Substitutions in a minibinder against a GreA/GreB C-terminal domain protein

A surface that mixes prolines and leucines with arginines and exposed backbone poses a mixed chemical problem: a binder must cover the nonpolar patches while giving partners to the polar groups beside them. The target here was a Lentisphaera protein containing a transcription elongation factor GreA/GreB C-terminal domain, and the binder had 84 residues. All structures and outcomes were computed, with no affinity measurements behind them.

Target sequence: MNKNELVKVILERLRGDYQESLDAINETAETATHEENIAKSKYDTKSIEAAYLVEGQIKRNGELEAEIAAYQAMRIRSFGKKSRALLSALIKLEDESGQTIDLFMGPQAGGMIIEGVQVITPPSPLGQALLGKYCGDEVSLELEGKIQKYRVLDLN

Starting binder: LEEEIRRRLPPSQRRLGRFIRRIARRIGDDEQRELMLRLIARALRRGDVKRAASIALTFAANSIDADDLDEYDADLEVVMAYAR

The predicted pose of the binder on its target:
């Protein structure tokens, strides 16, 4: 999978999540205004709970919109053996056992996995460790009290 | 937006503010510069300095050319510390 296809899949997933978020907002808003929720009690907790849920859903929806915008604005760069890892780098690491890990440095959506490629972000532990590194560099980071060591095998 | 960001960062965090302004001047695309500043201002209205630093680091990673990266190494370490 090339980087253009990877970014396209990431955007498709984010847009899907955004649309699901919009659908959930509309459905919850319909519940909050539905006449049956007013019946039986003037202290109807269902309507109060729906209003709080809508507020939270609107916040999440705005976060998804910002994530989509970040990927739309990201310039896909080319990296080689003399390049330092920056945003849009496709990074291959080797761990101490010789197993390889494929990572993509994206602006958002850390933790997403697309066909065996894991998205990382610059603020994340791996992102901070890898930002500015060359092919052949070693990186170490502590996760849950355990030191993890990697070597950068390739950048694309 | 830059003036609001400056006012919302206390003196102990002025190095973060300086970095944000430095990256803002680096970003050539007006829409991308404004996006970064809006996201940072929103984080700072909530008092979320860690998120503001994370946003700044991400846009820096997008805007710094490989040839210039050495000039930013010390600033990146400061911002990474705020983002942790």

In the starting model, binder helix 4 lay against target L87, P107, P122, P123 and L131, while nearby binder aspartates paired with target R75 and R84. Each step made one substitution in the incumbent, the best design up to that point.

In step 1, swapping in R46V gave a much weaker predicted binder. Binder R46, in helix 3, had sat near the like charge of target K59. Valine removed that apparent repulsion, yet the variant could not be placed reliably on the target. The contacts did not explain this.

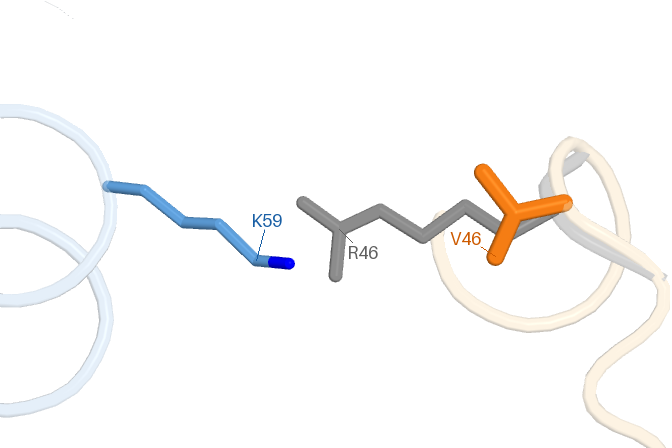
R46V laid onto the earlier pose near target K59, with the old side chain gray, the new one orange and target residues blue. Throughout, dashed lines are the polar contacts of just the one model drawn; only those that persist from model to model count as bonds in the text.

For I64Q in step 2, the computed call was sharply weakened binding. This binder loop residue had hydrogen-bonded to target R77 through its backbone. Glutamine could do the same, but no dependable binding mode emerged, so isoleucine may have helped shape the loop.

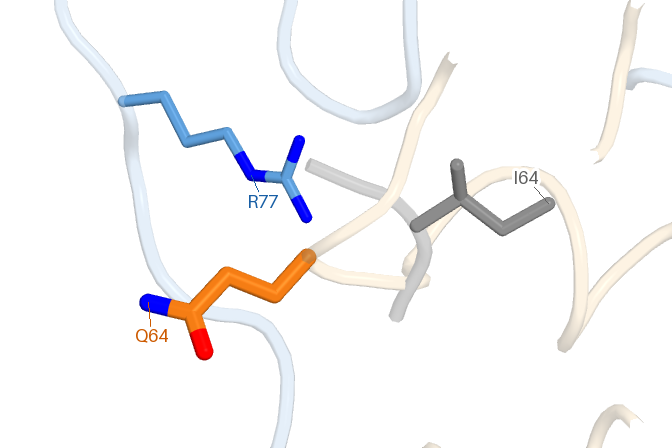
I64Q with target R77.

The complex bearing L39F, in step 3, was predicted to be far looser than the incumbent's. Binder L39, in helix 3, had only grazed target A66. The variant's placement was uncertain, perhaps because the larger ring disturbed packing among the binder's helices.

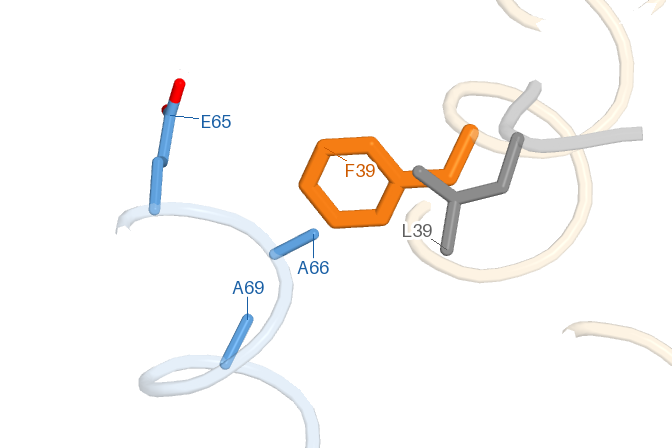
L39F with target E65, A66 and A69.

With T58M in step 4, the binder ended up much weaker in the prediction. Binder T58, in helix 4, had rested against target P107 and P122, and methionine gave no well-defined complex. A long, flexible chain may have fitted this space less well than a compact, branched one.

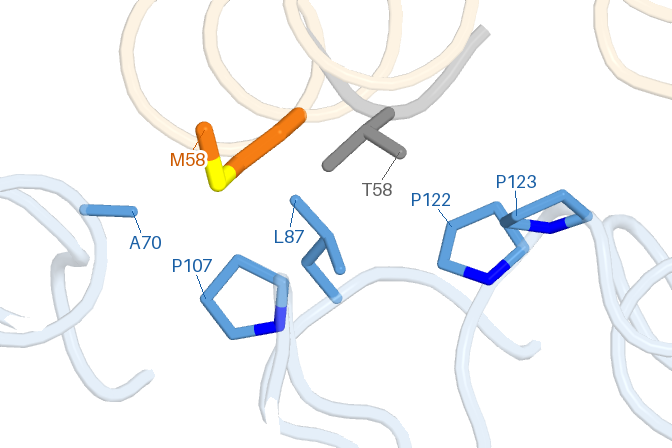
T58M with target A70, L87, P107, P122 and P123.

Step 5, A61D, was called as a large loss of predicted binding. Binder A61, in helix 4, had formed a backbone-to-backbone hydrogen bond with target L87 and nestled among L87, P122 and L131. Aspartate probably forced a charge into this tight nonpolar space, and the model no longer docked convincingly.

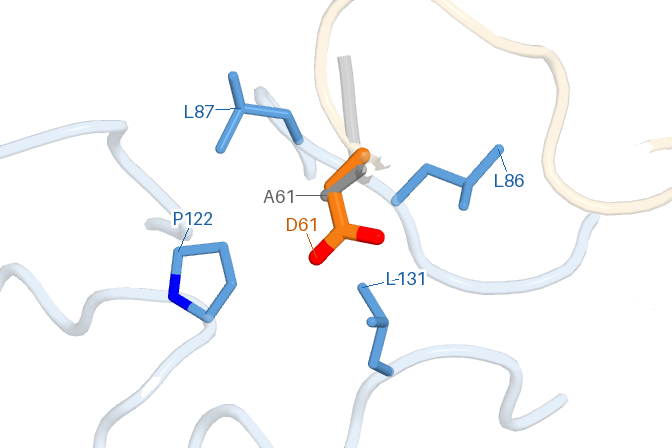
A61D laid onto the earlier pose, with target L86, L87, P122 and L131.

In step 6, the complex with D70E was expected to be far looser. Binder D70, in helix 5, had made a salt bridge with target R84. Glutamate kept the charge but yielded no trustworthy pose, suggesting that the reach of the side chain also mattered.

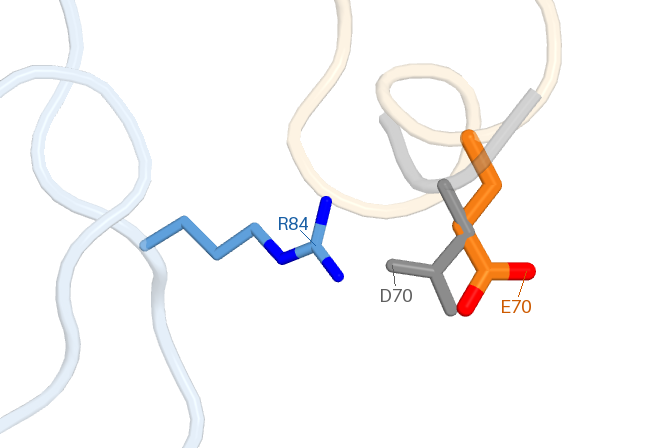
D70E with target R84.

Introducing S63Q in step 7 produced a weaker predicted binder. Binder S63, at the end of helix 4, had made only glancing contact with target R77. The variant's position was unresolved, and that slight contact offered little explanation.

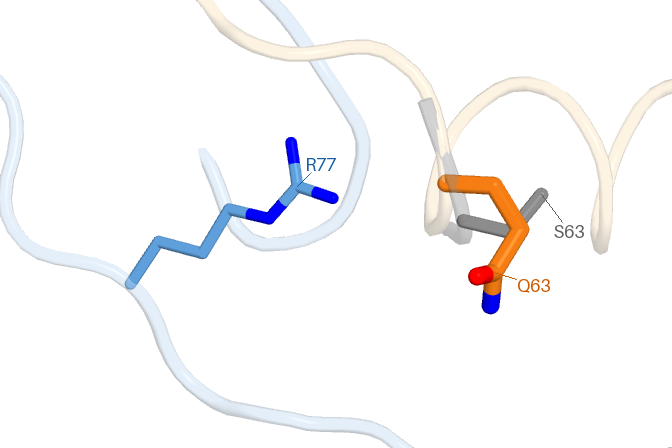
S63Q with target R77.

For S54D in step 8, binding was computed to be greatly weakened. Binder S54, in helix 4, had lain against target P123. A proline ring offers a carboxylate nothing in return for lost water, which may be why no reliable complex appeared.

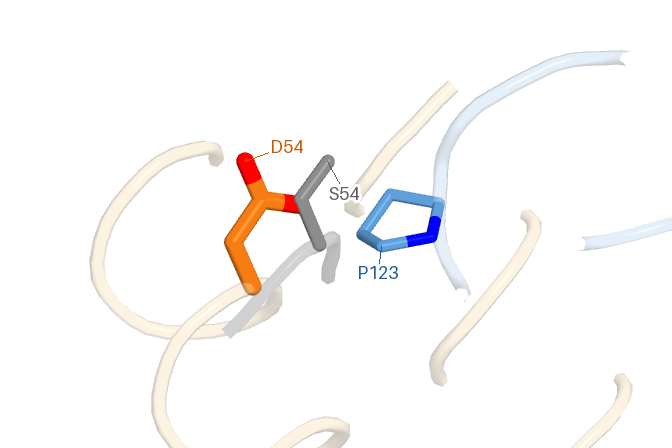
S54D with target P123.

The M80R complex of step 9 was modelled as much looser than the incumbent's. Binder M80, in helix 5, had covered target Q128 and L131. Arginine left the docking uncertain, plausibly because it replaced nonpolar packing against the leucine with a charge.

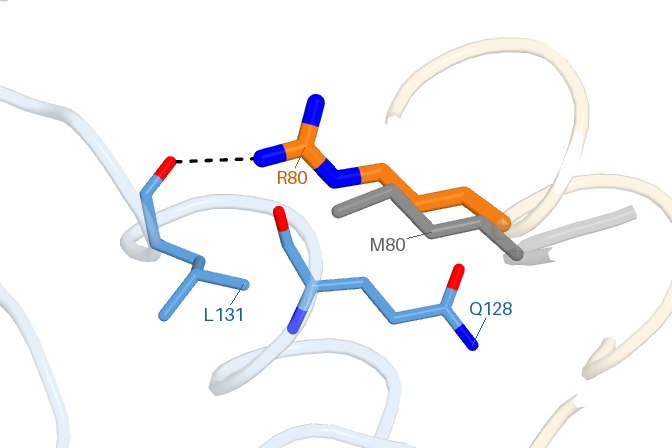
M80R with target Q128 and L131.

Swapping in A83G at step 10 left the binder far weaker by prediction. Binder A83, at the end of helix 5, had only brushed target Q128. The variant had no settled pose, and glycine may have frayed the helix end beside binder M80 and R84.

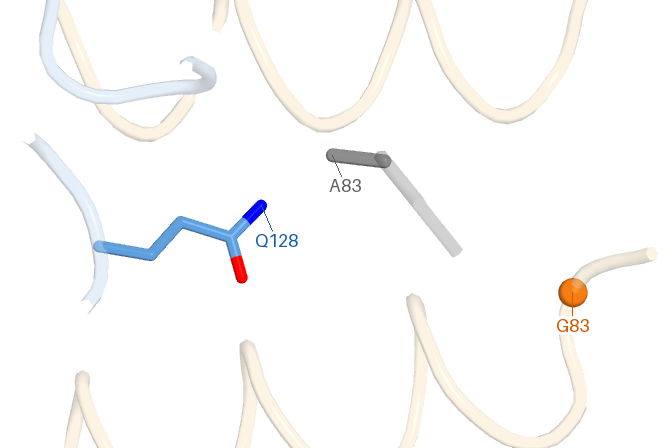
A83G laid onto the earlier pose, with target Q128.

The call for N62L in step 11 was a large drop in predicted binding. Binder N62, in helix 4, had touched target L87 and hydrogen-bonded through its backbone to target R77. Leucine, though similar in size, gave no credible placement, suggesting that this position favored a polar amide.

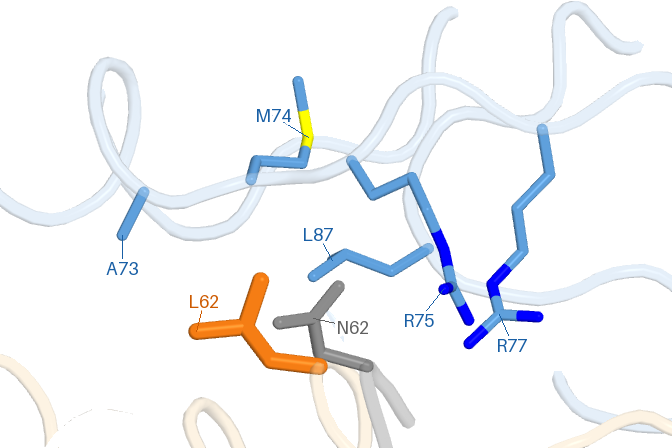
N62L with target A73, M74, R75, R77 and L87.

In step 12, the complex bearing Y82F was predicted to be tighter, and this variant became the incumbent. Neither ring made steady target contact from this helix 5 position, and binder Q32 lost its contact with target A73. The interface did not account for the gain, so removing the hydroxyl may have acted within the binder.

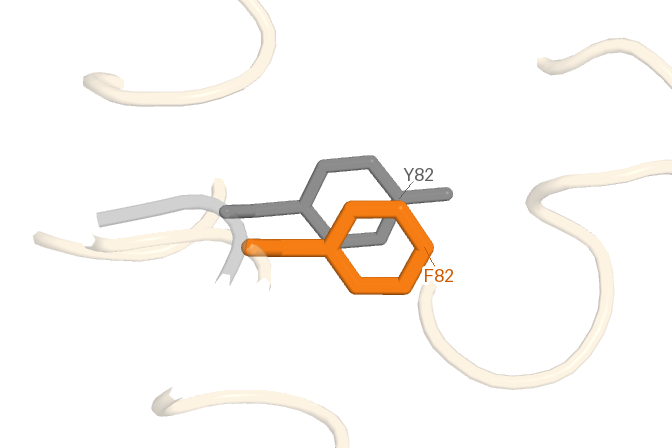
Y82F, with no target residue close enough to be drawn.

Adding T58I in step 13 gave a stronger predicted binder and was carried forward with Y82F. Isoleucine kept threonine's contacts with target P107 and P122 and also reached P123. Elsewhere, binder N62 gained a hydrogen bond to the backbone of target R75, while binder L57 lost contact with target P122 and L131. Unlike methionine, isoleucine retains threonine's β-branching, so it probably supplied more nonpolar surface in a shape that the prolines could accommodate.

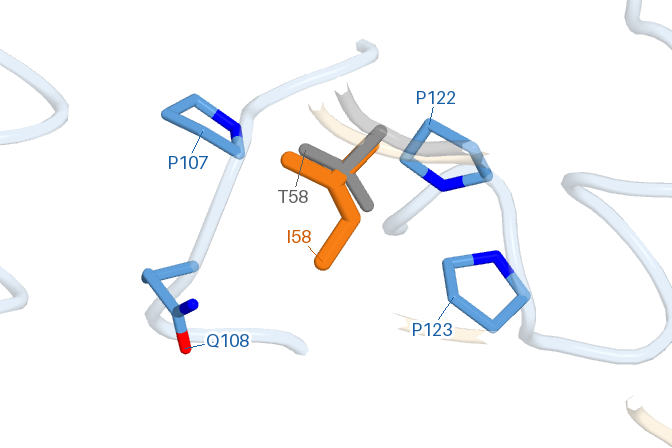
T58I with target P107, Q108, P122 and P123.

For D70Y in step 14, the computed call was severely weakened binding. Tyrosine removed the carboxylate that had paired binder D70 with target R84, and the complex became ill-defined. Together with D70E, this suggested a need for both negative charge and short length.

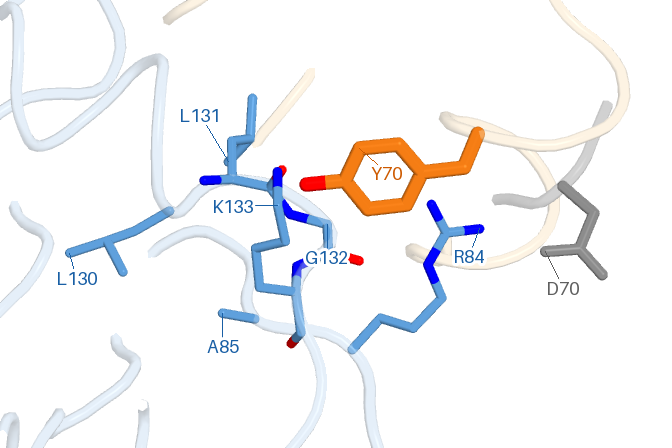
D70Y laid onto the earlier pose, with target R84, A85, L130, L131, G132 and K133.

The complex with A66Q, in step 15, was predicted to be far tighter, and the substitution joined Y82F and T58I in the incumbent. Binder A66, early in helix 5, had scarcely reached target R77 and L86. Glutamine lay against target S83 and R84 and hydrogen-bonded to the backbone of that arginine, while binder N62 gained packing against target R75. The longer side chain apparently bridged a gap and brought an amide to an available backbone group.

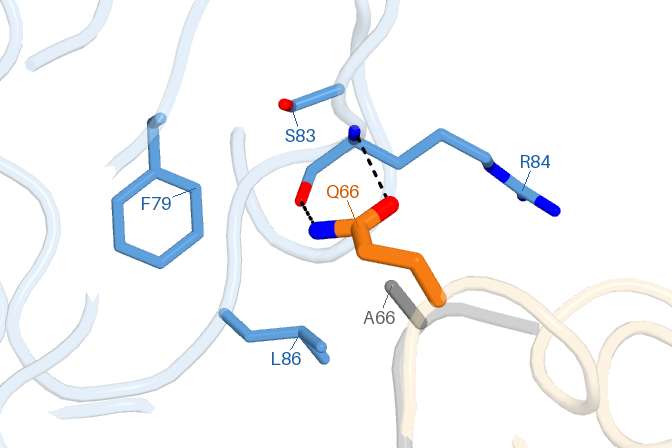
A66Q with target F79, S83, R84 and L86.

With N62A in step 16, the binder came out much weaker in the model. Binder N62 by then contacted target R75 and L87 and made two hydrogen bonds with R75, one from its own backbone and one to the target's. Alanine gave no reliable pose. Both it and leucine lack the amide, which pointed to side-chain hydrogen bonding as the likely requirement.

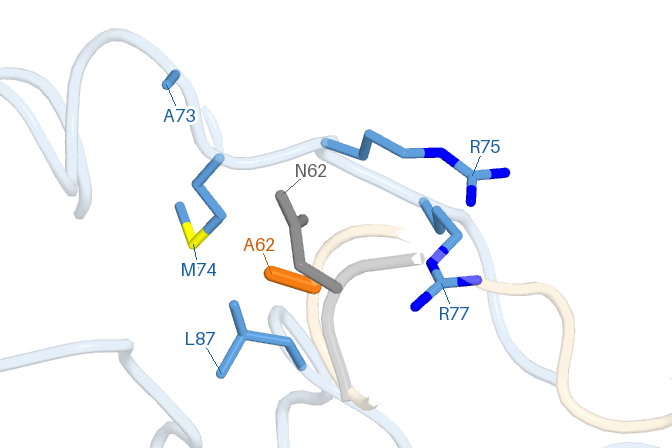
N62A laid onto the earlier pose, with target A73, M74, R75, R77 and L87.

Step 17, R84A, was called as greatly weakened in predicted binding. The binder's C-terminal R84 had hydrogen-bonded to target Q128. Alanine has no side-chain donor, and losing this peripheral anchor may explain why the variant could not be positioned with confidence.

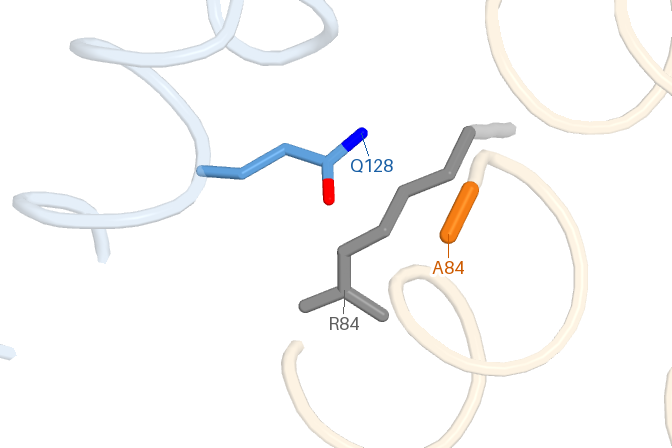
Binder R84A laid onto the earlier pose, with target Q128.

The best design overall carried T58I, A66Q and Y82F. Its predicted binding was far better than that of the start, and its interface was modelled with confidence, with binder Q32 again touching target A73.

Final binder: LEEEIRRRLPPSQRRLGRFIRRIARRIGDDEQRELMLRLIARALRRGDVKRAASIALIFAANSIDQDDLDEYDADLEVVMAFAR

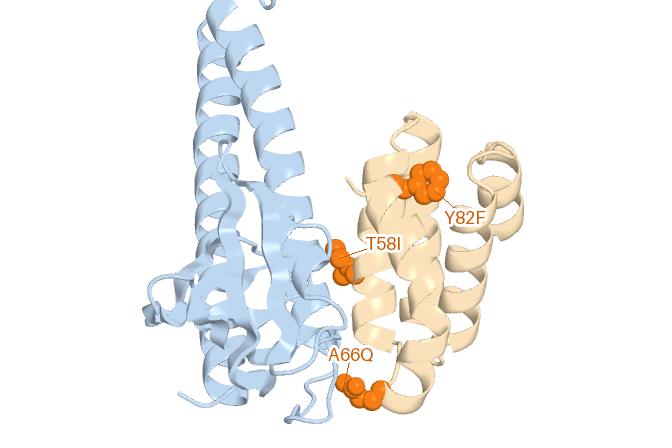
The final complex, with the target pale blue, the binder pale orange and side chains that differ from the start as orange spheres.

The predictions favored a close-fitting nonpolar center: a β-branched hydrophobe at binder position 58 against target P107, P122 and P123, small uncharged residues at 54 and 61, and methionine at 80 over target L131. Around it they favored amides, with binder N62 and Q66 bonding to the backbone of target R75 and R84, and binder R84 reaching target Q128. Binder D65 paired with target R75, and binder D70 and D73 with target R84, although only D70 was varied. Away from the interface, phenylalanine was preferred to tyrosine at binder position 82.

The predictions disfavored charge at binder positions 54, 61 and 80, a long unbranched chain at 58, loss of the amide at 62, and even glutamate in place of D70. Substitutions at binder positions 39, 46, 63, 64 and 83 also lowered predicted binding, so a side chain with little target contact was not necessarily free to change. Because none of the weaker variants gave a dependable pose, the reasons for these losses remained inferences.